How can an antibody grip a surface where oily side chains lie beside acidic and polar ones? Covering nonpolar groups is generally favorable, but every polar group stripped of water needs a new partner. A largely helical site on a metallopeptidase family protein from Actinomycetes poses this problem.

Target sequence: MVDVSPERFDALVDEAIDRIPTQFLDQLDQVIIQVHPYNLDEPTLLGLYEGIPLTERSNNHWGPPDQISLYRDMLCRISRTEEELVEQIRVTLLHEIGHYFGLEEEDLDRLGYG

Starting antibody Fv: VH: QVQLVQSGAEVKKPGASVKVSCKASGYTSTFYPLNWMRQAPGQGLEWMGWILVFIGVTKYADKFQGRVTFTLDTSISTAYMELSRLRSDDTAVYYCARDDFELLASLYWGQGTLVTVSS VL: DVVMTQSPLSLPVTLGQPASISCRSSQSLDRGDGNSGLHWYLQKPGQSPQLLIYKGSNRASGVPDRFSGSGSGTDFTLKISRVEAEDVGVYYCMQNFKSPFTFGQGTKLEIK

A model of the two together, with the target as the first chain:
């Protein structure tokens, strides 16, 4: 497992976002990316999308921003180096962005983001 | 090896529409950005927009907004670009190009489709 | 929109000599990891564009090591250390960091 400070982890999240195609990021105007130590209900999660998928939105939907949560402790645990950690964060982000687009777990598994 | 094969050359009259196809083959992933570019004779490359393959979300360059439509038929791994209300300055070679997620750049390009608009 | 400006637009070069192409953007293309949202393509006569350099300085697979990219922020350079006959074509810089994506005007490389 890699050992990084919370501040260093946040910098690695920024690097991972830089590795995501602009086309996906352009669709995330109102999505907040947050970092937490772990998920209380499911401590082995790497990430979680919470919100209304793009396919279910209406023009007048107002509410709190959609969130993608990244779980630092588990991401660091499965990574051996900072480079592996950046890649794991990138893959996790793409997985959760897939849920924002309305993809199901089966679709994400088939596409290699499971 | 990823290949993008485009439909053949077309000759159109002003005011008509054209629909260019771009068929992907030889590959495992169906979730990627696909860009459309064009190149008028003797001119440089011009970005027209993109479509996110699988999902169908699109972005069009402002110049083409209202005249261009990108669509997908995922059952046959084919993307389409339709340009309406053609005029002579739409004469160009049209390209589809697929981004590579690691390179974050268009690595795979179709062979190009010449569209000639003349009366 | 990010305006991409190439220089020169025409580049006659003697075989075996170096060549250098400049690309300037109207806004920074820095990605924050030392890479740039700037790419270089070569379009050989009668062919589709092919990727040479991605993210400012990385050679695409199969591209000879005589090609190199450098620069950051708003100023980028493509260099060919020793021009060969097969290098003839039009070179484009392209940014895909900010929508809308934009190309430079192209630099036509010719052998003298």
């Amino acid at each position: 497992m890699v050992d990084v400070s919370p501040e260093r982890f946040d910098a690695l999240v920024d690097e991972a976002i830089d590795r995501i195609p602009t086309q996906f990021l352009d669709q995330l105007d109102q999505v907040i990316i947050q970092v937490h130590p772990y998920n209380l209900d499911e401590p082995t999660l790497l990430g979680l999308y919470e919100g209304i998928p793009l396919t279910e939105r209406s023009n007048n939907h107002w509410g709190p921003p959609d969130q993608i949560s990244l779980y630092r402790d588990m991401l660091c645990r499965i990574s051996r180096t900072e480079e592996e950690l950046v890649e794991q964060i990138r893959v996790t982000l793409l997985h959760e962005i897939g849920h924002y687009f309305g993809l199901e777990e089966e679709d994400l598994d088939r596409l290699g983001y499971g | 090896q990823v290949q993008l094969v485009q439909s053949g050359a077309e000759v159109k009259k002003p005011g008509a529409s054209v629909k260019v196809s771009c068929k992907a083959s030889g590959y495992t992933s169906t979730f990627y950005p696909l860009n459309w570019m064009r190149q008028a004779p003797g001119q440089g490359l011009e970005w027209m927009g993109w479509i996110l393959v699988f999902i169908g979300v699109t972005k069009y360059a402002d110049k083409f907004q209202g005249r261009v439509t990108f669509t997908l038929d995922t059952s046959i791994s084919t993307a389409y670009m339709e340009l309406s209300r053609l005029r002579s300055d739409d004469t160009a070679v049209y390209y589809c190009a697929r981004d590579d997620f690691e390179l974050l750049a268009s690595l795979y390009w179709g062979q190009g489709t010449l569209v000639t608009v003349s009366s | 929109d990010v305006v991409m400006t190439q220089s020169p637009l025409s580049l006659p070069v003697t075989l075996g000599q170096p060549a250098s192409i400049s690309c300037r953007s109207s806004q920074s293309l820095d990605r924050g990891d030392g890479n740039s949202g700037l790419h270089w393509y070569l379009q050989k006569p009668g062919q589709s564009p092919q990727l040479l350099i991605y993210k400012g300085s990385n050679r695409a697979s199969g591209v000879p090591d005589r090609f190199s990219g450098s620069g950051s922020g708003t100023d980028f350079t493509l260099k060919i250390s020793r021009v060969e006959a097969e290098d003839v074509g039009v070179y484009y810089c392209m940014q895909n960091f900010k929508s809308p994506f934009t190309f430079g005007q192209g630099t036509k490389l010719e052998i003298k």

All structures here are computed, and the binding outcomes come from assessing those models, not from measurement. H: and L: mark the binder's heavy and light chains, and unprefixed residues belong to the target. Numbering is sequential along each chain. Each variant is compared with the parent, the best design so far.

What does L:Phe101Ser, in CDR-L3, do to the design?

Prediction: Modelled binding is weaker, so the parent stays. The phenylalanine rests against Thr22 and Gln23, whereas the serine variant cannot be placed reliably. Losing the ring's broad surface is the likely cause.

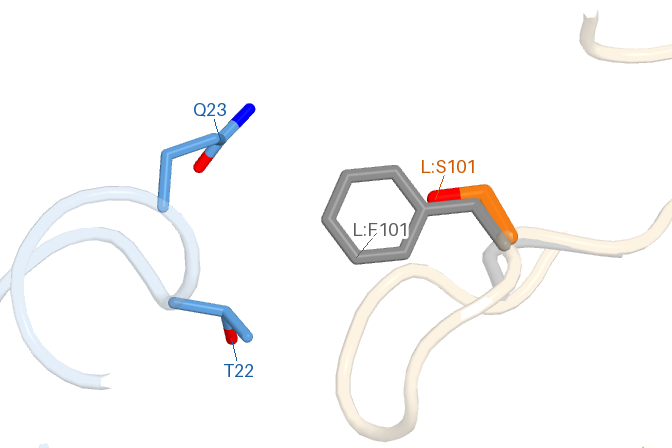
L:Phe101Ser is overlaid on the parent's pose near Thr22 and Gln23, with the old side chain gray, the new one orange and target residues blue. Only one of the repeated predictions is pictured each time, with dashes for its possible hydrogen bonds; the text follows the consensus of the predictions, so the two can differ.

How does H:Val57Tyr fare in CDR-H2?

Prediction: It comes out behind and is dropped. Valine contacts Gln27, but with tyrosine the model finds no convincing arrangement. The much larger ring may not fit here.

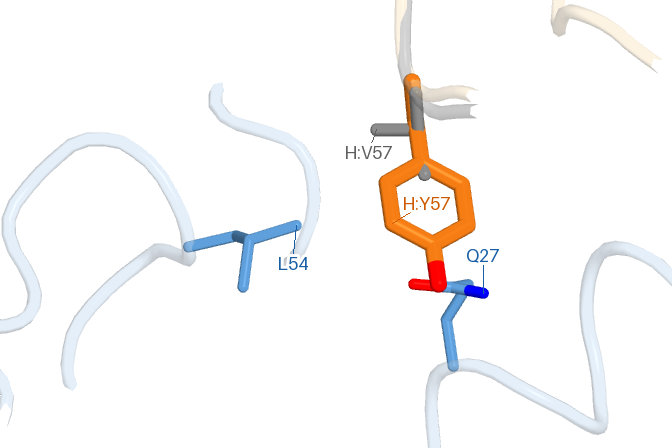
H:Val57Tyr is overlaid on the parent's pose beside Gln27 and Leu54.

What follows from H:Phe101Met in CDR-H3?

Prediction: The modelled interface improves, and this variant becomes the parent. Methionine keeps the ring's contacts with Pro21 and Phe24, reaches Leu94 and adds a backbone hydrogen bond to Arg90. H:Leu104 also gains contact with Ile20. A flexible nonpolar chain probably follows this surface better than a rigid ring.

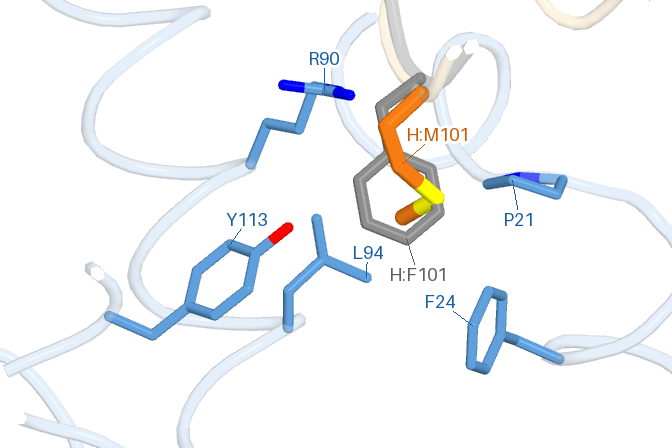
H:Phe101Met is shown with Pro21, Phe24, Arg90, Leu94 and Tyr113.

What is the effect of H:Ile55Val in CDR-H2?

Prediction: Computed binding is about the same, and isoleucine stays. Both residues touch the target's Phe101. Valine also meets Leu103, and H:Phe54 gains Asp107, without evident benefit. Either branched nonpolar residue seems adequate.

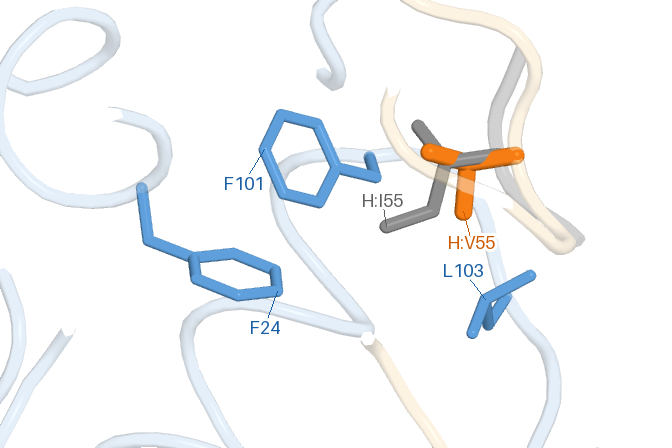
H:Ile55Val appears with the target's Phe24, Phe101 and Leu103.

Where does H:Thr30Tyr, in CDR-H1, leave the design?

Prediction: It comes out level with the parent, which is kept. Threonine's hydrogen bond to Tyr113 disappears, and tyrosine only grazes Leu111. That bond apparently contributes little.

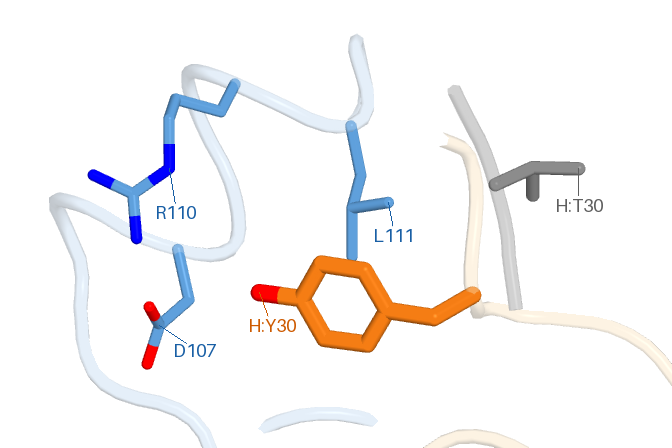
H:Thr30Tyr is shown near Asp107, Arg110 and Leu111, with the parent overlaid on the variant's pose.

How does L:Gly32Ser, in CDR-L1, compare with the parent?

Prediction: Binding is predicted to be stronger, and the mutation is carried forward. Glycine hardly reaches Asp18, while serine hydrogen-bonds to it through both backbone and side chain. A small hydroxyl donor suits a carboxylate, which plausibly explains the gain.

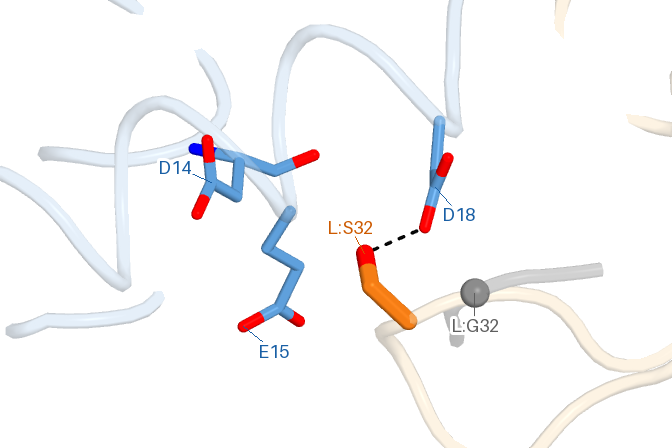
L:Gly32Ser is drawn with Asp14, Glu15 and Asp18.

What happens with H:Met101Leu in CDR-H3?

Prediction: The modelled interface deteriorates sharply, so methionine stays. Leucine retains Pro21 and the backbone bond to Arg90 but loses Phe24 and Leu94. Although similarly oily, its shorter, branched chain seems unable to span the patch.

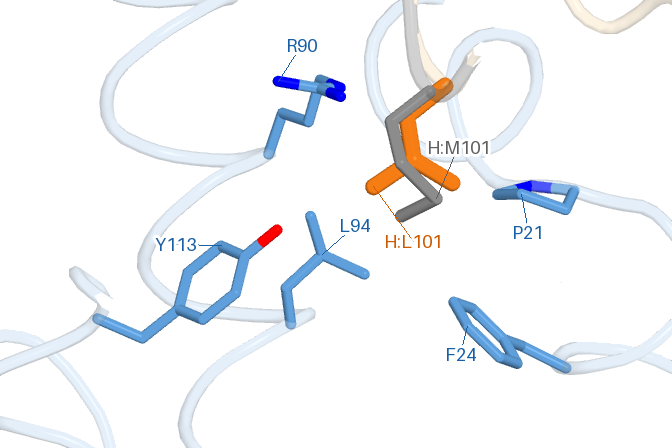
H:Met101Leu is shown with Pro21, Phe24, Arg90 and Leu94.

And what of H:Met101Ser at the same position?

Prediction: By the model, this variant is far less likely to bind and is set aside. It yields no dependable pose. Serine is presumably too short and polar to replace methionine against Pro21, Phe24 and Leu94.

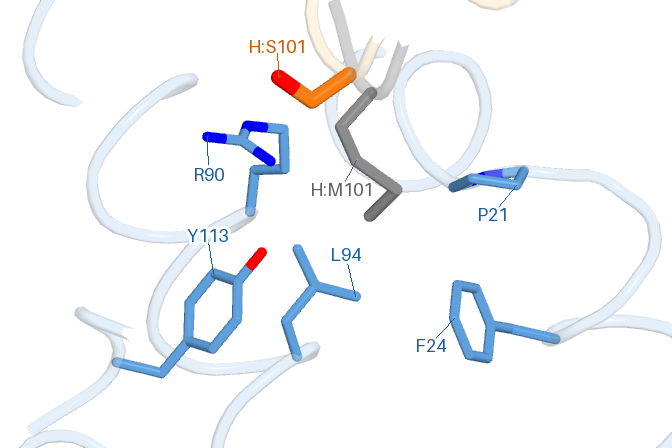
H:Met101Ser appears with Pro21, Phe24, Arg90 and Leu94.

How does the design respond to H:Ser29Ile in CDR-H1?

Prediction: Expected binding is much weaker, and the parent stands. Serine only brushes Arg110, Leu111 and Gly112, and the isoleucine variant's placement is uncertain. Such faint contacts do not explain the loss, though a bulky branched residue might crowd or distort the loop.

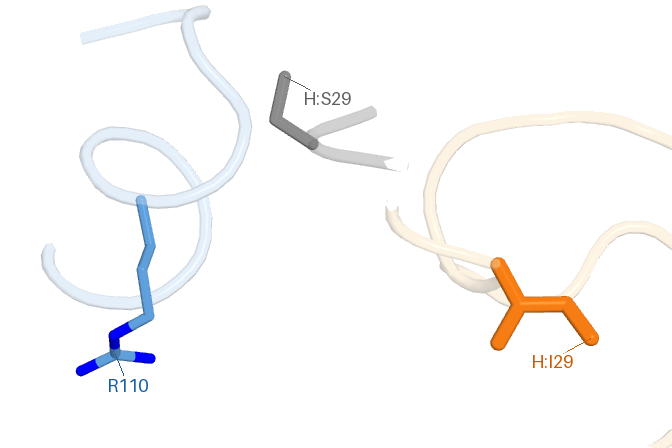
H:Ser29Ile is overlaid on the parent's pose near Arg110.

What does H:Leu104Gln change in CDR-H3?

Prediction: The variant falls behind, and leucine is retained. Glutamine keeps the contacts with Arg19 and Pro21 and adds hydrogen bonds to the backbones of Asp18 and Ile20, while L:Asp33 settles against Asp18. However, H:Pro33 loses Pro21, H:Met101 its bond to Arg90, and H:Thr30 its bond to Tyr113. The new bonds may not repay these losses and the cost of dehydrating an amide.

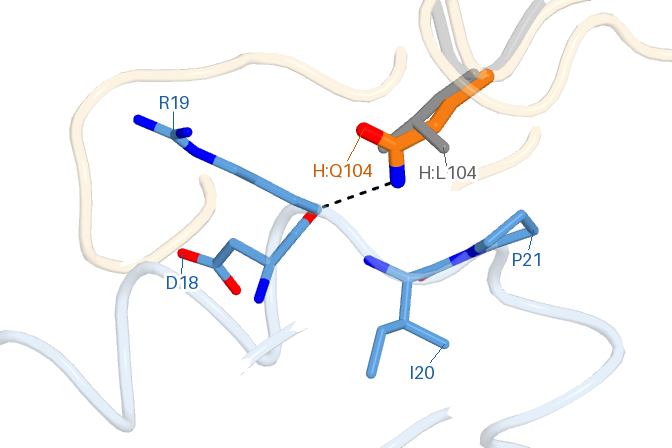
H:Leu104Gln is drawn with Asp18, Arg19, Ile20 and Pro21.

What comes of H:Trp50Thr in CDR-H2?

Prediction: Modelled binding is far weaker, so tryptophan stays. Its indole lies against Gln23 and Gln27, and with threonine no trustworthy complex emerges. A small side chain probably cannot replace that flat platform for the glutamines.

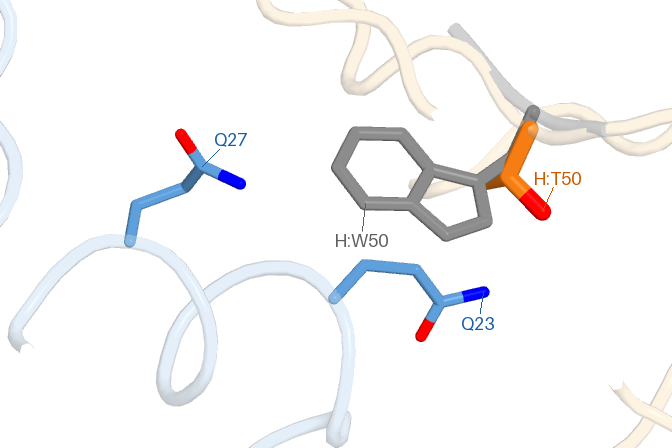
H:Trp50Thr is overlaid on the parent's pose beside Gln23 and Gln27.

How does H:Ser29Gly fare in CDR-H1?

Prediction: It is about as likely to bind, by the model, and is not adopted. Glycine still skims Arg110 and Leu111, though no longer Gly112, and H:Thr30 loses its packing with Tyr113. Taken with the isoleucine result, this suggests that small size matters more here than the hydroxyl.

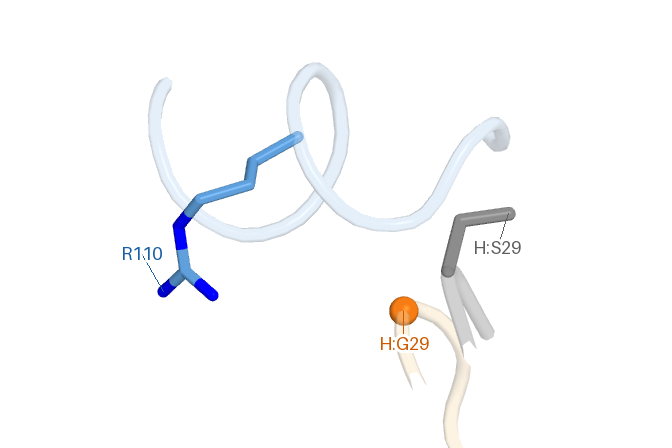
H:Ser29Gly is shown beside Arg110.

What is the effect of L:Arg31His in CDR-L1?

Prediction: The modelled interface holds steady, and arginine remains. Both residues lie against Asp18, with arginine bonding to its backbone and histidine to its side chain. H:Lys59 gains a salt bridge with Asp26, while H:Thr30 loses its hold on Tyr113. These changes may be minor or may cancel.

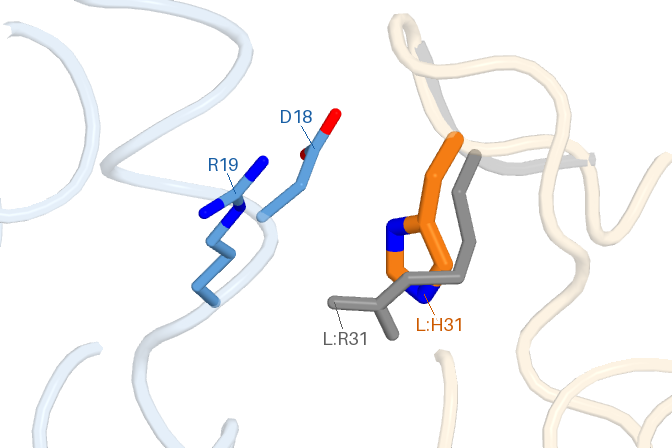
L:Arg31His appears with Asp18 and Arg19.

Where does L:Asp33Ser, also in CDR-L1, leave the design?

Prediction: It comes out ahead and becomes the parent. Aspartate makes a backbone hydrogen bond to Asp18 but brings two negative charges together. Serine keeps that bond, adds one from its hydroxyl and nestles against Glu15 and Asp18. Elsewhere, H:Leu52 gains Gln23, L:Arg31 trades its bond to the Asp18 backbone for one to Thr22, and H:Thr30 loses Tyr113. Replacing repulsion with a hydrogen bond is the likeliest benefit.

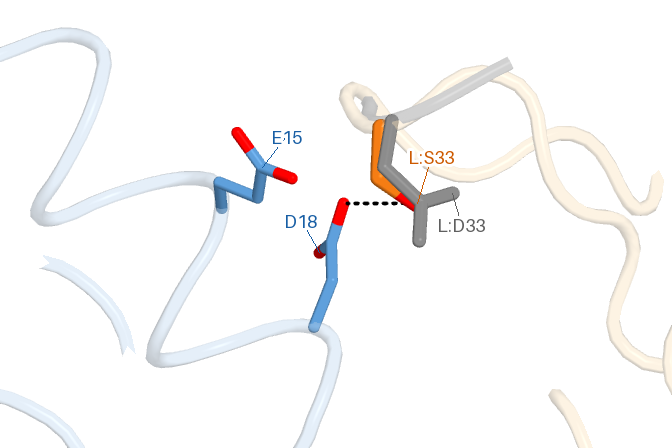
L:Asp33Ser is drawn with Glu15 and Asp18.

What follows from H:Leu52His in CDR-H2?

Prediction: The modelled interface deteriorates greatly, and leucine is kept. Histidine preserves the contacts with the target's Gln23, Phe24 and Phe101 and even bonds to the Gln23 backbone, so contacts alone do not explain the result. Burying a polar ring beside two phenylalanines may be costly.

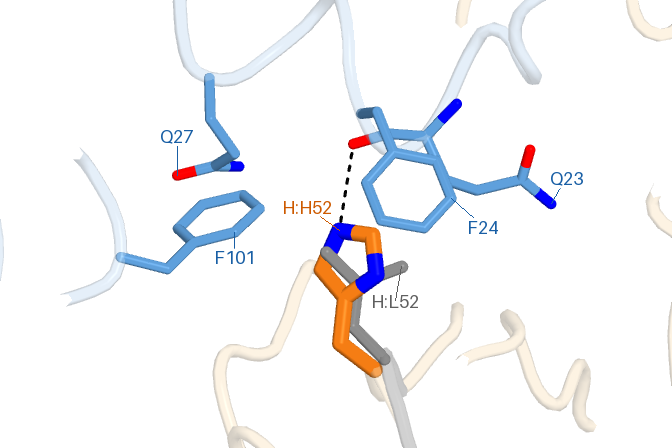
H:Leu52His is shown with the target's Gln23, Phe24, Gln27 and Phe101.

How does H:Asp99Glu, in CDR-H3, compare with the parent?

Prediction: Computed binding is essentially unchanged, so aspartate stays. Either acid hydrogen-bonds to Gln23, suggesting room for the extra length. Asp26 loses its bond to L:Ser99 but gains contact with H:Trp50 and a salt bridge with H:Lys59.

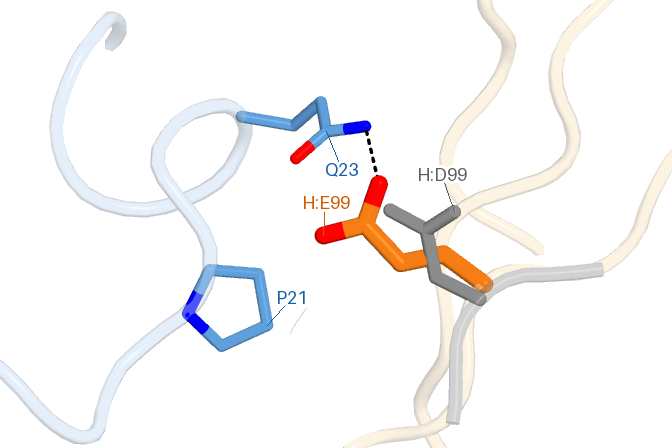
H:Asp99Glu appears with Pro21 and Gln23.

What happens with H:Thr30Leu in CDR-H1?

Prediction: The variant comes out roughly even, leaving the parent in place. Threonine and leucine each make only glancing contact with Leu111. As with tyrosine, the position seems too peripheral to matter much.

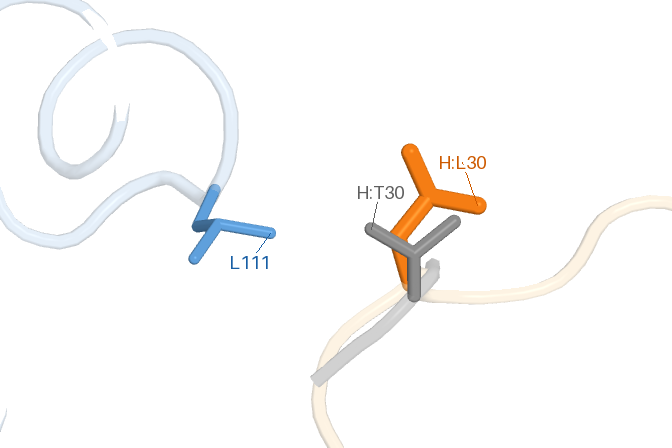
H:Thr30Leu is drawn beside Leu111.

The best design overall carries H:Phe101Met/L:Gly32Ser/L:Asp33Ser. Its predicted binding is far stronger than that of the starting antibody, and its interface is modelled with confidence.

Final sequence: VH: QVQLVQSGAEVKKPGASVKVSCKASGYTSTFYPLNWMRQAPGQGLEWMGWILVFIGVTKYADKFQGRVTFTLDTSISTAYMELSRLRSDDTAVYYCARDDMELLASLYWGQGTLVTVSS VL: DVVMTQSPLSLPVTLGQPASISCRSSQSLDRSSGNSGLHWYLQKPGQSPQLLIYKGSNRASGVPDRFSGSGSGTDFTLKISRVEAEDVGVYYCMQNFKSPFTFGQGTKLEIK

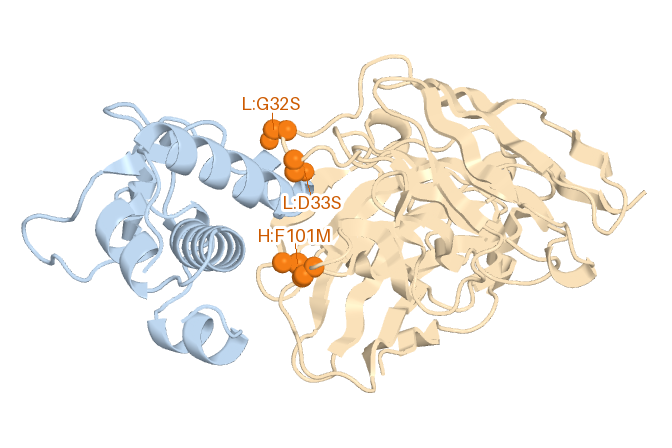
The whole final complex shows the target in pale blue, the binder in pale orange and side chains that differ from the start as orange spheres.

The predictions favor nonpolar cover for the target's oily surface. Methionine at H:101 spans Pro21, Phe24 and Leu94, leucine at H:52 meets the target's Phe24 and Phe101, and leucine at H:104 lies along Arg19 to Pro21. H:Phe31 and H:Phe54 cover Leu103 and Leu111, although no variant tests them. Around Thr22, Gln23 and Gln27, the models prefer the aromatic faces of H:Trp50 and L:Phe101, with either acid at H:99 bonding to Gln23. Beside Asp18, they favor small, neutral hydrogen-bond donors at L:32 and L:33.

H:30, H:55 and L:31 tolerate the substitutions tried. The predictions argue against negative charge next to Asp18, bulk at H:29 or H:57, a shorter side chain at H:101, and small replacements for the aromatics flanking Gln23. They also disfavor trading the leucines at H:52 and H:104 for polar residues, even ones that add hydrogen bonds.